# Designing a nanobody against NapF

The target is the ferredoxin-type protein NapF from Alphaproteobacteria.

Target sequence: MTTQHSRRNFLRGQLSRPEAPLMRPPGAQARFSQLCTGCGDCLRACPEAILIRQPDAPEPALPLVDFSQGACTFCGACAEACETGALRPEAVPDWPWTATITDTCLSLVGISCRACEDACEPRAIRFRLMTGGRAAPTLDPAQCTGCGECAITCPAGAVSFEQRESLTEAVR

Starting nanobody, numbered sequentially along the chain: EVKLVESGGGLVQPGGSLRLSCAASGSISRFLAIGWYRQTPGKQRDLVADITNDGELYYGDSVKGRFTISRDNTKNTVYLQMNSLKPEDTAVYYCYGENRSYNFYWGQGTQVTVSS

This is the structural model for those sequences.
């Protein structure tokens, strides 16, 4: 089945509107939208209940990870439940998403907050002091597992996710 | 942001052949999959053929055995060789790429008309 971009984006004449990343569950393969039937088995299998159906998508709405409800433990239950091969258990460790801390971080405007550093078990997040009582968060993508714990704990919603595309391409 | 530009469409008789090309403005190795959809008026786009980043090939049932997809990574170009064309193959053919964020990039399309 073919997944189409939103018709409204096409009809608006927007020349190059960036699409939000579609954070498919761990184990996701190329051709995910052709392989996935939208059956929902992965949503039911996830013990952390972090999988949702893509909002505002044509039916069937396909699964996404939503870290607002919890973090990923990389247990692979979602991929084990998948019968079409859209998710594969052997690819679960190849999770390509890492966190990015955005400009809405409270510490950047002088409000004391280290919640994400405290929650980050791999210790990928550090804060560097700045003038005016501010501190700038930094994240080391080599240490980040992409688990989403920092997103849950952030009171300002200042955590987003992106892929380490440049590092992967440099190795190739 | 990568641009995809199709070429090679046109009018052809039944049983004839065409070769479509899709030139990418950036590296096609960055896509999880790259290939071709087609669309007839009033219908949704149908996947015709693609190649994954691992080199796996897919062909839709209606084109298998008649169409061949290939790529040249050094030229950032994907090709669709279409043989034994039928009137049912008449459509706008779109190059597409699925990036590593699972979003789709689309070309502007090239018309293929098989007249009879």
């Amino acid at each position: 089945m073919t997944t189409q971009h939103s018709r409204r984006n096409f009809l608006r004449g927007q020349l190059s509107r960036p699409e939000a990343p579609l954070m498919r569950p761990p184990g996701a393969q190329a051709r995910f939208s052709q392989l996935c039937t939208g059956c929902g088995d992965c949503l039911r299998a996830c013990p952390e209940a972090i999988l949702i159906r893509q909002p505002d998508a044509p039916e069937p709405a396909l699964p996404l990870v939503d870290f607002s409800q919890g973090a990923c433990t990389f247990c692979g239950a979602c991929a084990e439940a998948c019968e079409t091969g859209a998710l594969r258990p052997e690819a679960v460790p190849d999770w390509p998403w890492t966190a990015t801390i955005t400009d809405t971080c409270l510490s950047l405007v002088g409000i004391s907050c280290r919640a994400c550093e405290d929650a980050c078990e791999p210790r990928a997040i550090r804060f560097r002091l700045m003038t005016g009582g501010r501190a700038a968060p930094t994240l080391d993508p080599a240490q980040c597992t992409g688990c989403g714990e920092c997103a849950i704990t952030c009171p300002a919603g200042a955590v987003s996710f992106e892929q380490r595309e440049s590092l992967t391409e440099a190795v190739r | 942001e990568v641009k995809l530009v199709e070429s090679g469409g046109g009018l052809v008789q039944p049983g004839g052949s065409l070769r479509l090309s899709c030139a990418a403005s950036g590296s096609i190795s960055r896509f999880l999959a790259i290939g071709w959809y087609r669309q007839t008026p009033g219908k949704q786009r149908d996947l015709v053929a693609d190649i994954t980043n691992d080199g796996e090939l897919y062909y839709g049932d209606s084109v298998k055995g008649r169409f061949t997809i290939s790529r040249d990574n050094t030229k950032n170009t994907v090709y669709l060789q279409m043989n034994s064309l039928k009137p049912e193959d008449t459509a706008v053919y779109y190059c597409y790429g699925e990036n590593r964020s699972y979003n789709f990039y689309w070309g502007q399309g090239t018309q293929v008309t098989v007249s009879s």

All structures and binding effects described here were computed, not measured in a laboratory.

## The binder loops around target A30 to Q34

The first variant combined T52I in CDR2 with F104Q in CDR3. Binder T52 had rested against target A30 and R31, and F104 against target H5. Predicted affinity rose sharply, and this became the running best. The pose shifted: I52 lay against A30, while Q104 formed a hydrogen bond with target S33. Binder Y105 also reached target E19, though the framework lost its contacts with target Q34. An amide suits a serine hydroxyl, but neither swap could be credited alone.

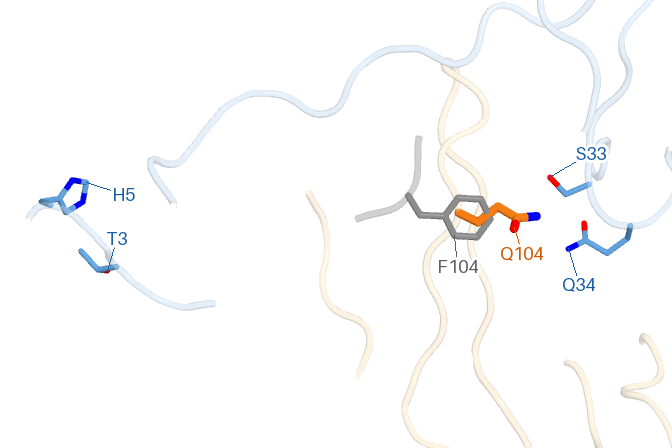
F104Q near target T3, H5, S33 and Q34, with the old side chain gray, the new one orange and target residues blue. Each close-up shows one of several predicted models, with close polar atoms joined by dashes; the text follows the consensus of the predictions, so the two can differ.

Next came A33L in CDR1, where the alanine had only grazed target R31. The swap was predicted to strengthen binding and was carried forward. Leucine packed against R31, and the pose moved again, restoring the contacts of framework Y37 and L47 with target Q34, while binder E98 lost hydrogen bonds to the target backbone. The larger side chain probably filled space along the nonpolar stem of the arginine.

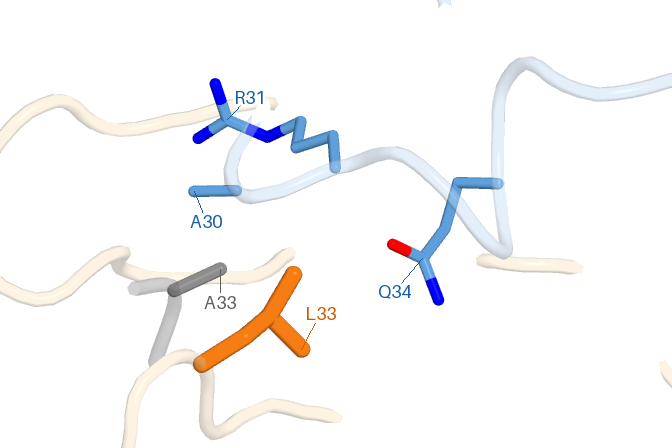
A33L beside target A30, R31 and Q34.

L32Q changed the neighboring CDR1 residue, which lay against target A30. Predicted affinity rose again, so the swap joined the running best. Glutamine kept the A30 contact, and binder Y102 recovered a hydrogen bond to the backbone of target A28. A polar tip may suit a partly exposed position, though the contacts at position 32 did not themselves explain the gain.

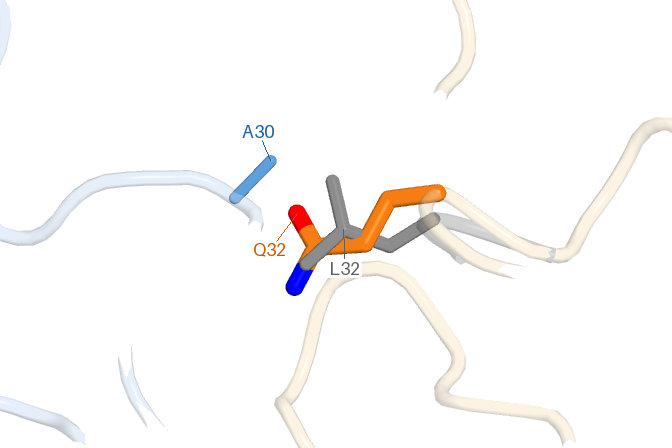
L32Q beside target A30.

## The CDR3 flank near target A20 and L22

N103W replaced an asparagine that hydrogen-bonded to the backbone of target A20. It was predicted to weaken binding greatly. Tryptophan kept a bond to A20 and added packing against target E19, A20 and L22, but binder Y102 lost its bond to target A28. The bulky ring may have disturbed the seating of its neighbor, at a cost that the extra contact could not repay.

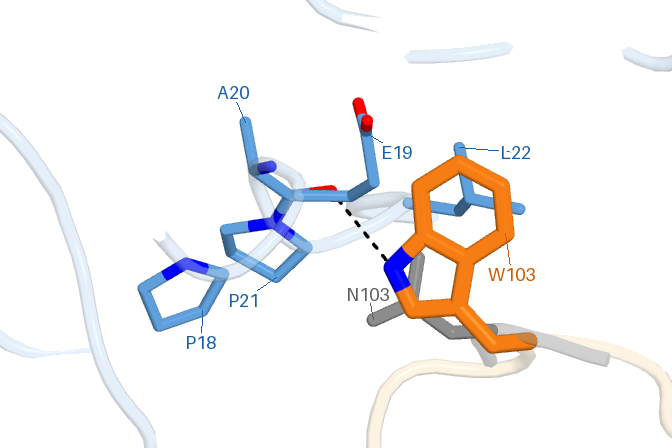
N103W alongside target P18, E19, A20, P21 and L22.

Q104Y altered the next residue, which by now made only marginal contact with target S33. Predicted affinity fell. Tyrosine packed against target L22, and binder Y105 gained a hydrogen bond to target E19, so the contacts offered no clear reason for the decline. Together with the earlier removal of phenylalanine, the result suggested that an aromatic ring was poorly suited here.

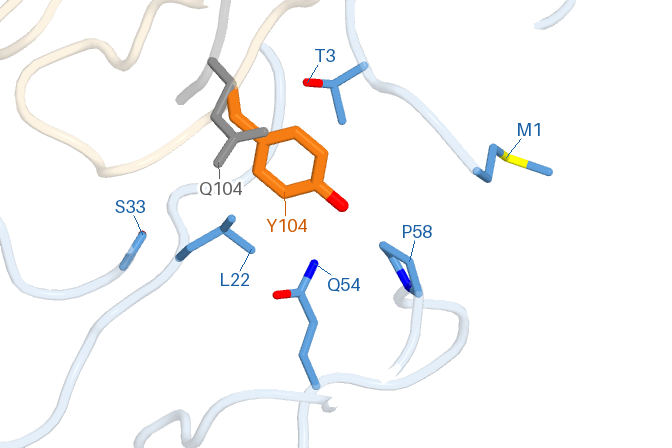
Q104Y with target M1, T3, L22, S33, Q54 and P58.

## CDR2 and CDR3 at target R31 and Q163

I52T restored the original threonine in place of an isoleucine that touched target A30 and R31. Predicted binding was essentially unchanged, and the running best kept I52. Threonine touched the same residues, with some nearby contacts gained and others lost. Either branched side chain appeared to fit. This hinted that F104Q mattered more in the first variant, although the surrounding sequence had since changed.

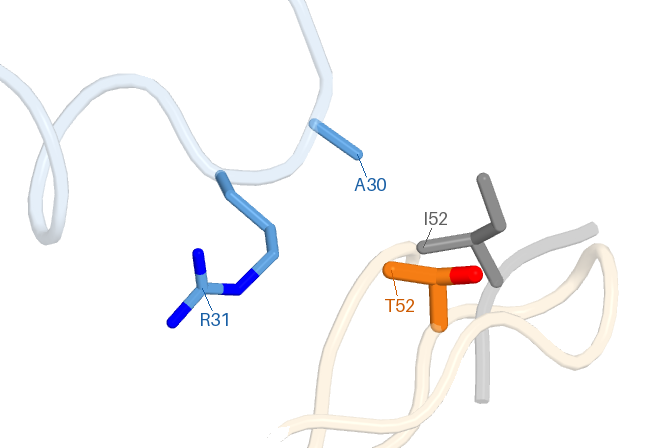
I52T beside target A30 and R31.

In CDR3, R100K replaced an arginine that formed a salt bridge with target E169 and a backbone hydrogen bond to target Q163. The predicted stability of the complex stayed about level, and R100 remained. Lysine preserved the backbone bond and paired with target E165 instead. With several glutamates within reach, either flexible, positive side chain could apparently find a partner.

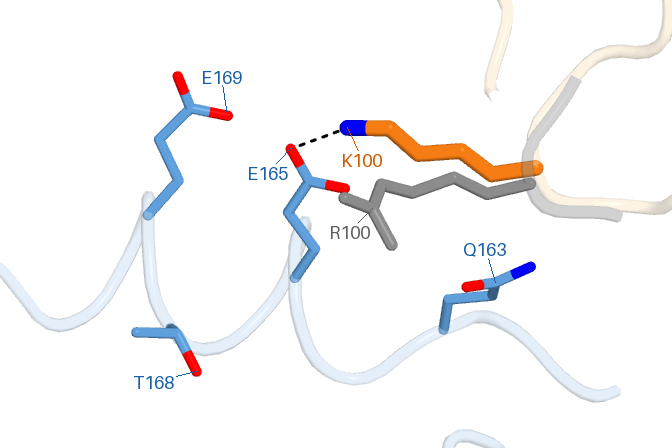
R100K among target Q163, E165, T168 and E169.

## Aromatic contacts and the approach to target R31

Y96W and Y102L were made together in CDR3. Y96 had only brushed target S33 and Q34. Y102 had nestled against target L22, R24 and F32 and hydrogen-bonded to the backbone of target A28 and Q29. The pair was predicted to destabilize the complex severely. No reliable pose emerged, so new contacts could not be assigned. Removing the well-connected Y102 was the likelier cause, but this variant could not separate the swaps.

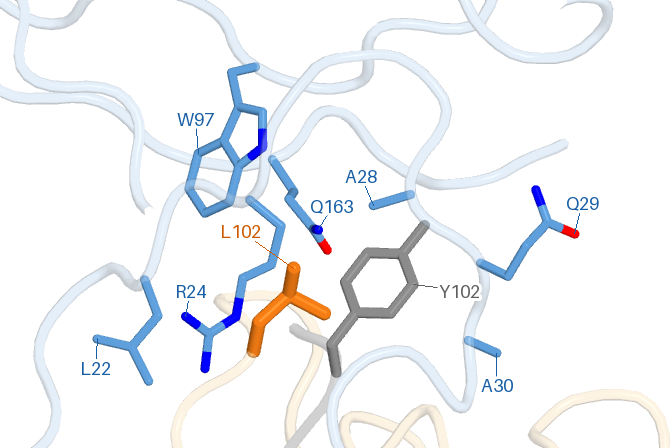
Y102L with target L22, R24, A28, Q29, A30, W97 and Q163.

Another variant paired L33F in CDR1 with N53D in CDR2. Binder L33 had packed against target R31, whereas N53 had no consistent partner. Together the swaps were predicted to weaken binding. Phenylalanine touched target R31 and Q34, and aspartate still found no steady contact. The ring may have been too bulky, or the new negative charge unfavorable near the target's glutamates; neither effect was isolated.

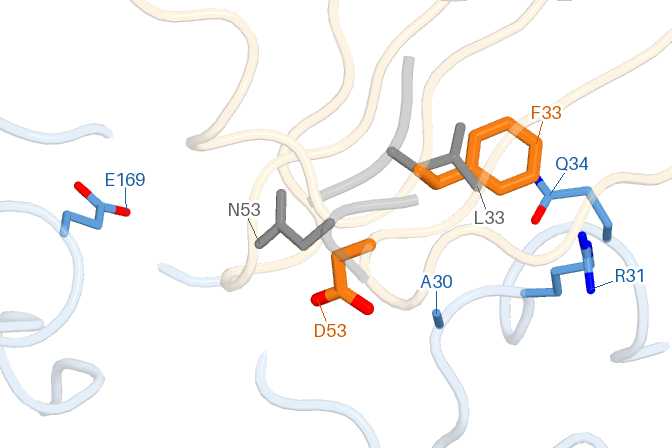
L33F and N53D with target A30, R31, Q34 and E169.

I52K returned to the CDR2 isoleucine that lay against target A30 and R31. Predicted affinity dropped steeply. Lysine maintained those contacts but brought its positive charge close to that of R31. Since uncharged isoleucine and threonine were both tolerated, repulsion was the likely cause.

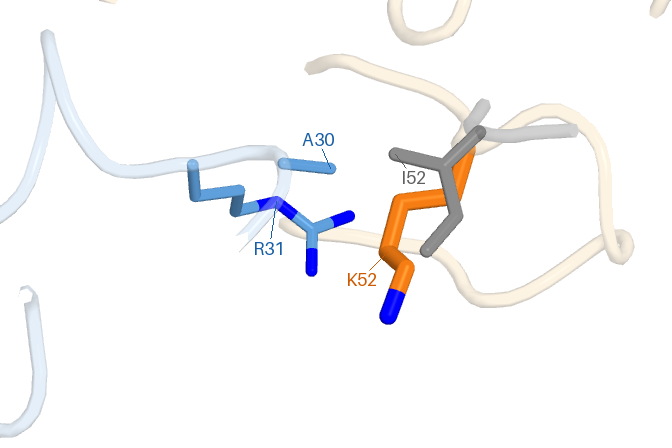
I52K beside target A30 and R31.

Y102L was then made alone, removing the ring that contacted target L22, R24 and F32 and the hydroxyl available to the target backbone. A large loss of binding was predicted, and the complex could not be modelled with confidence. This swap was therefore damaging even without Y96W. Leucine is hydrophobic, but it offers neither a broad, flat face nor a side-chain hydrogen bond.

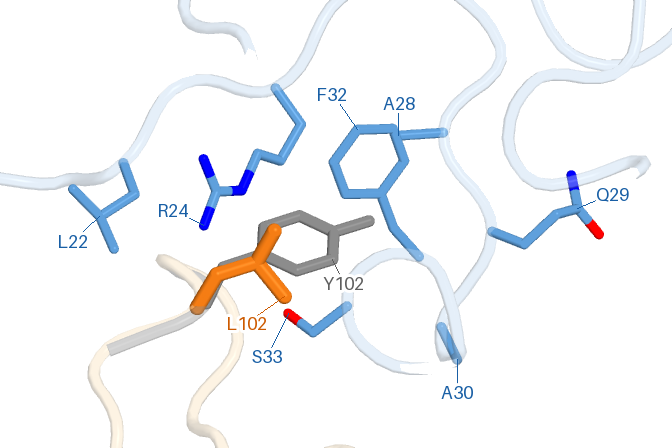
Y102L, with the variant laid onto the earlier pose, among target L22, R24, A28, Q29, A30, F32 and S33.

D50Y in CDR2 was combined with N103W. Binder D50 had formed a salt bridge with target R31, and N103 a hydrogen bond to target A20. The combination was predicted to destabilize the complex greatly. In a shifted pose, Y50 bonded to target R128 and W103 lay against target T98, L139, P141 and E162, while contacts with target R31 and Q34 were lost. Removing the salt bridge may have helped dislodge the binder, but N103W was already costly alone, so the share of D50Y remained uncertain.

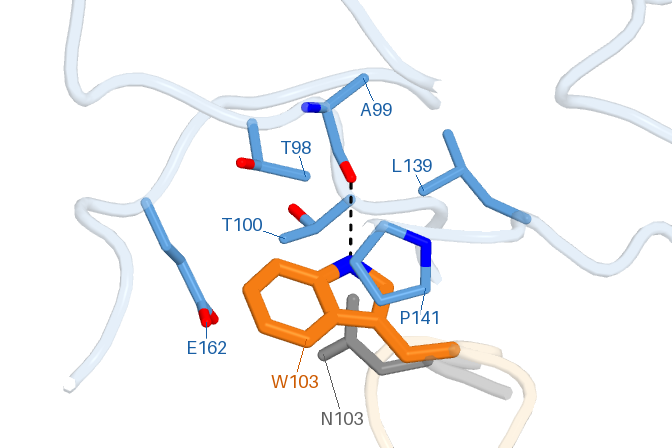
N103W, with the old binder laid onto the new pose, near target T98, A99, T100, L139, P141 and E162.

## CDR2 and the rim around target R31

L57H and Y58G changed adjacent CDR2 residues at the fringe of target R31. Predicted affinity fell. The replacements remained peripheral, but binder L47 lost its packing against target Q34, and D50 its packing against R31. Glycine may have loosened the strand or removed support for these neighbors, although a contribution from histidine could not be excluded.

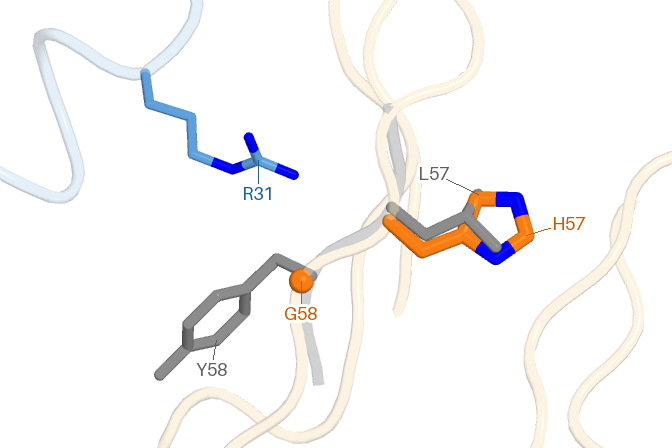
L57H and Y58G near target R31.

Y58R changed only the tyrosine, with its faint contact to target R31. This was predicted to weaken binding. Arginine reached target R31 and Q34, placing like charges close together, and binder Y37, L47 and D50 all lost contacts. Repulsion probably contributed. Because similar losses accompanied glycine, the tyrosine may also have helped organize this surface.

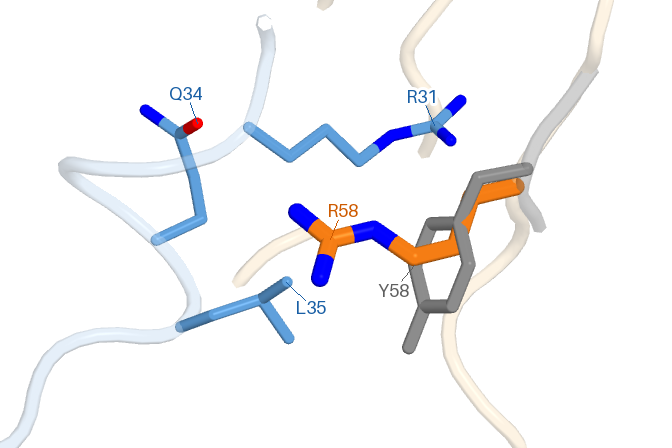
Y58R beside target R31, Q34 and L35.

D50R reversed the charge of the binder aspartate that packed against and paired with target R31. Predicted affinity fell sharply, and no dependable pose was found. The swap presumably turned attraction into repulsion and added bulk, consistent with a need for a small acidic residue here.

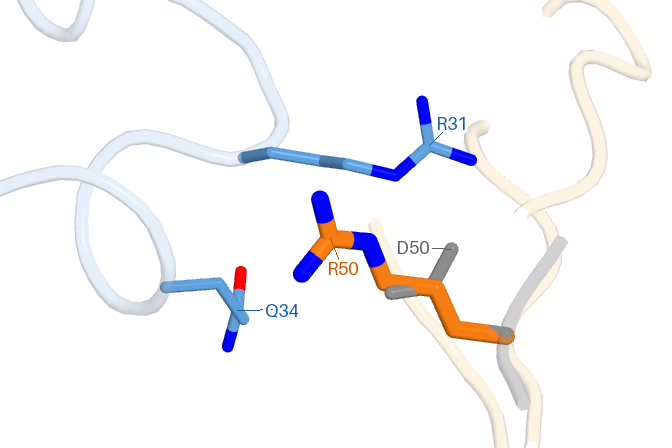
D50R, with the variant laid onto the earlier pose, near target R31 and Q34.

L57I exchanged a leucine at the outskirts of target R31 for its isomer. Predicted binding hardly moved, and the swap was not retained. Isoleucine was just as peripheral, so the altered branching probably had little to act on.

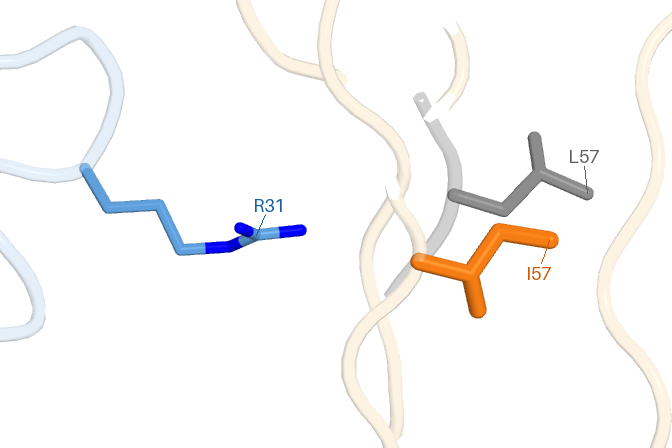
L57I near target R31.

N53F put a ring on CDR2 where asparagine had made no lasting target contact. The swap was predicted to leave affinity about the same, and the running best kept N53. Phenylalanine packed against target A30, L167 and V171, and binder R100 gained a hydrogen bond to target T168. The contacts did not explain the lack of benefit, though the target's chain end may be too mobile to offer firm support.

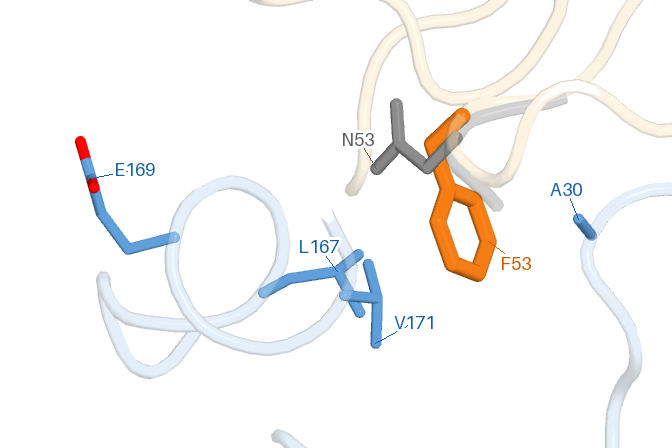
N53F with target A30, L167, E169 and V171.

## CDR3 against target L22, R24 and F32

Y102M replaced the tyrosine that packed against target L22, R24 and F32 and bonded to the backbone of target A28 and Q29. It was predicted to weaken binding drastically. As with leucine, no credible pose was obtained. A flexible hydrophobic chain apparently could not stand in for tyrosine either, though these swaps did not distinguish the value of the ring from that of the hydroxyl.

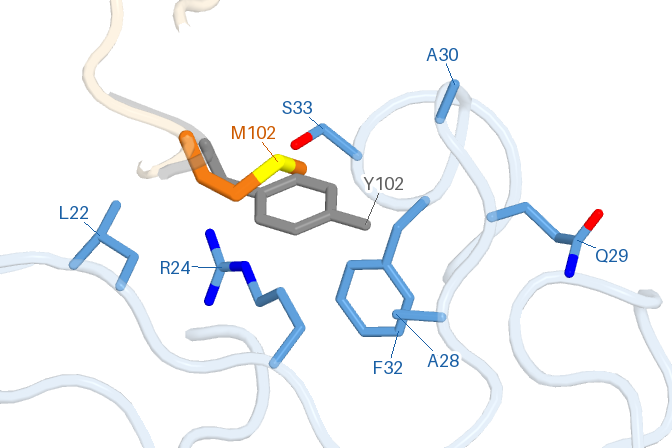
Y102M, with the variant laid onto the earlier pose, among target L22, R24, A28, Q29, A30, F32 and S33.

## What the predictions favor

The best design overall came from the third variant and carried L32Q, A33L, T52I and F104Q. Its interface was modelled with confidence, and its predicted binding was far stronger than that of the starting nanobody.

Final sequence: EVKLVESGGGLVQPGGSLRLSCAASGSISRFQLIGWYRQTPGKQRDLVADIINDGELYYGDSVKGRFTISRDNTKNTVYLQMNSLKPEDTAVYYCYGENRSYNQYWGQGTQVTVSS

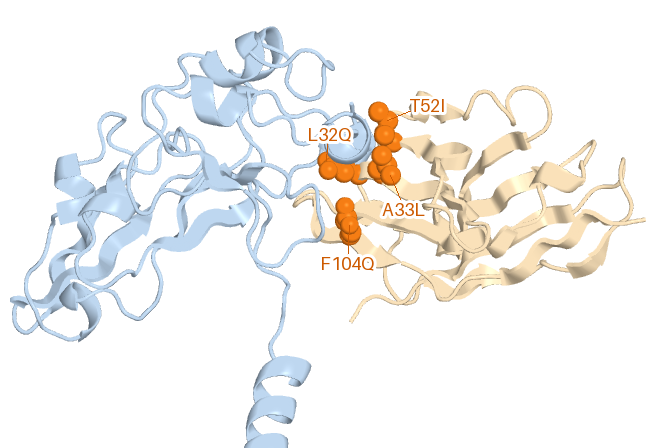
The whole final complex, with the target pale blue, the binder pale orange and side chains that differ from the start shown as orange spheres.

The predictions favored surrounding target R31 with complementary side chains. Binder D50 and E56 supplied salt bridges, while leucine at 33 and an uncharged, branched residue at 52 supplied packing. Nearby, binder Q32 lay against target A30, and binder Y37, L47 and E98 engaged the target's S33 and Q34 patch.

In CDR3, they favored tyrosine at 102 for both packing and hydrogen bonding to the target backbone. Beside it, binder S101 paired backbone to backbone with target L22, and the compact N103 bonded to target A20. Glutamine was preferred to tyrosine at 104, and either arginine or lysine served at 100, facing the target's glutamates.

The changes to avoid were positive charge at binder positions 50, 52 and 58, leucine or methionine in place of Y102, and tryptophan at 103. Added contact alone was a poor guide to predicted affinity, which appeared to depend more on matching the charge of target R31 and keeping binder Y102 seated.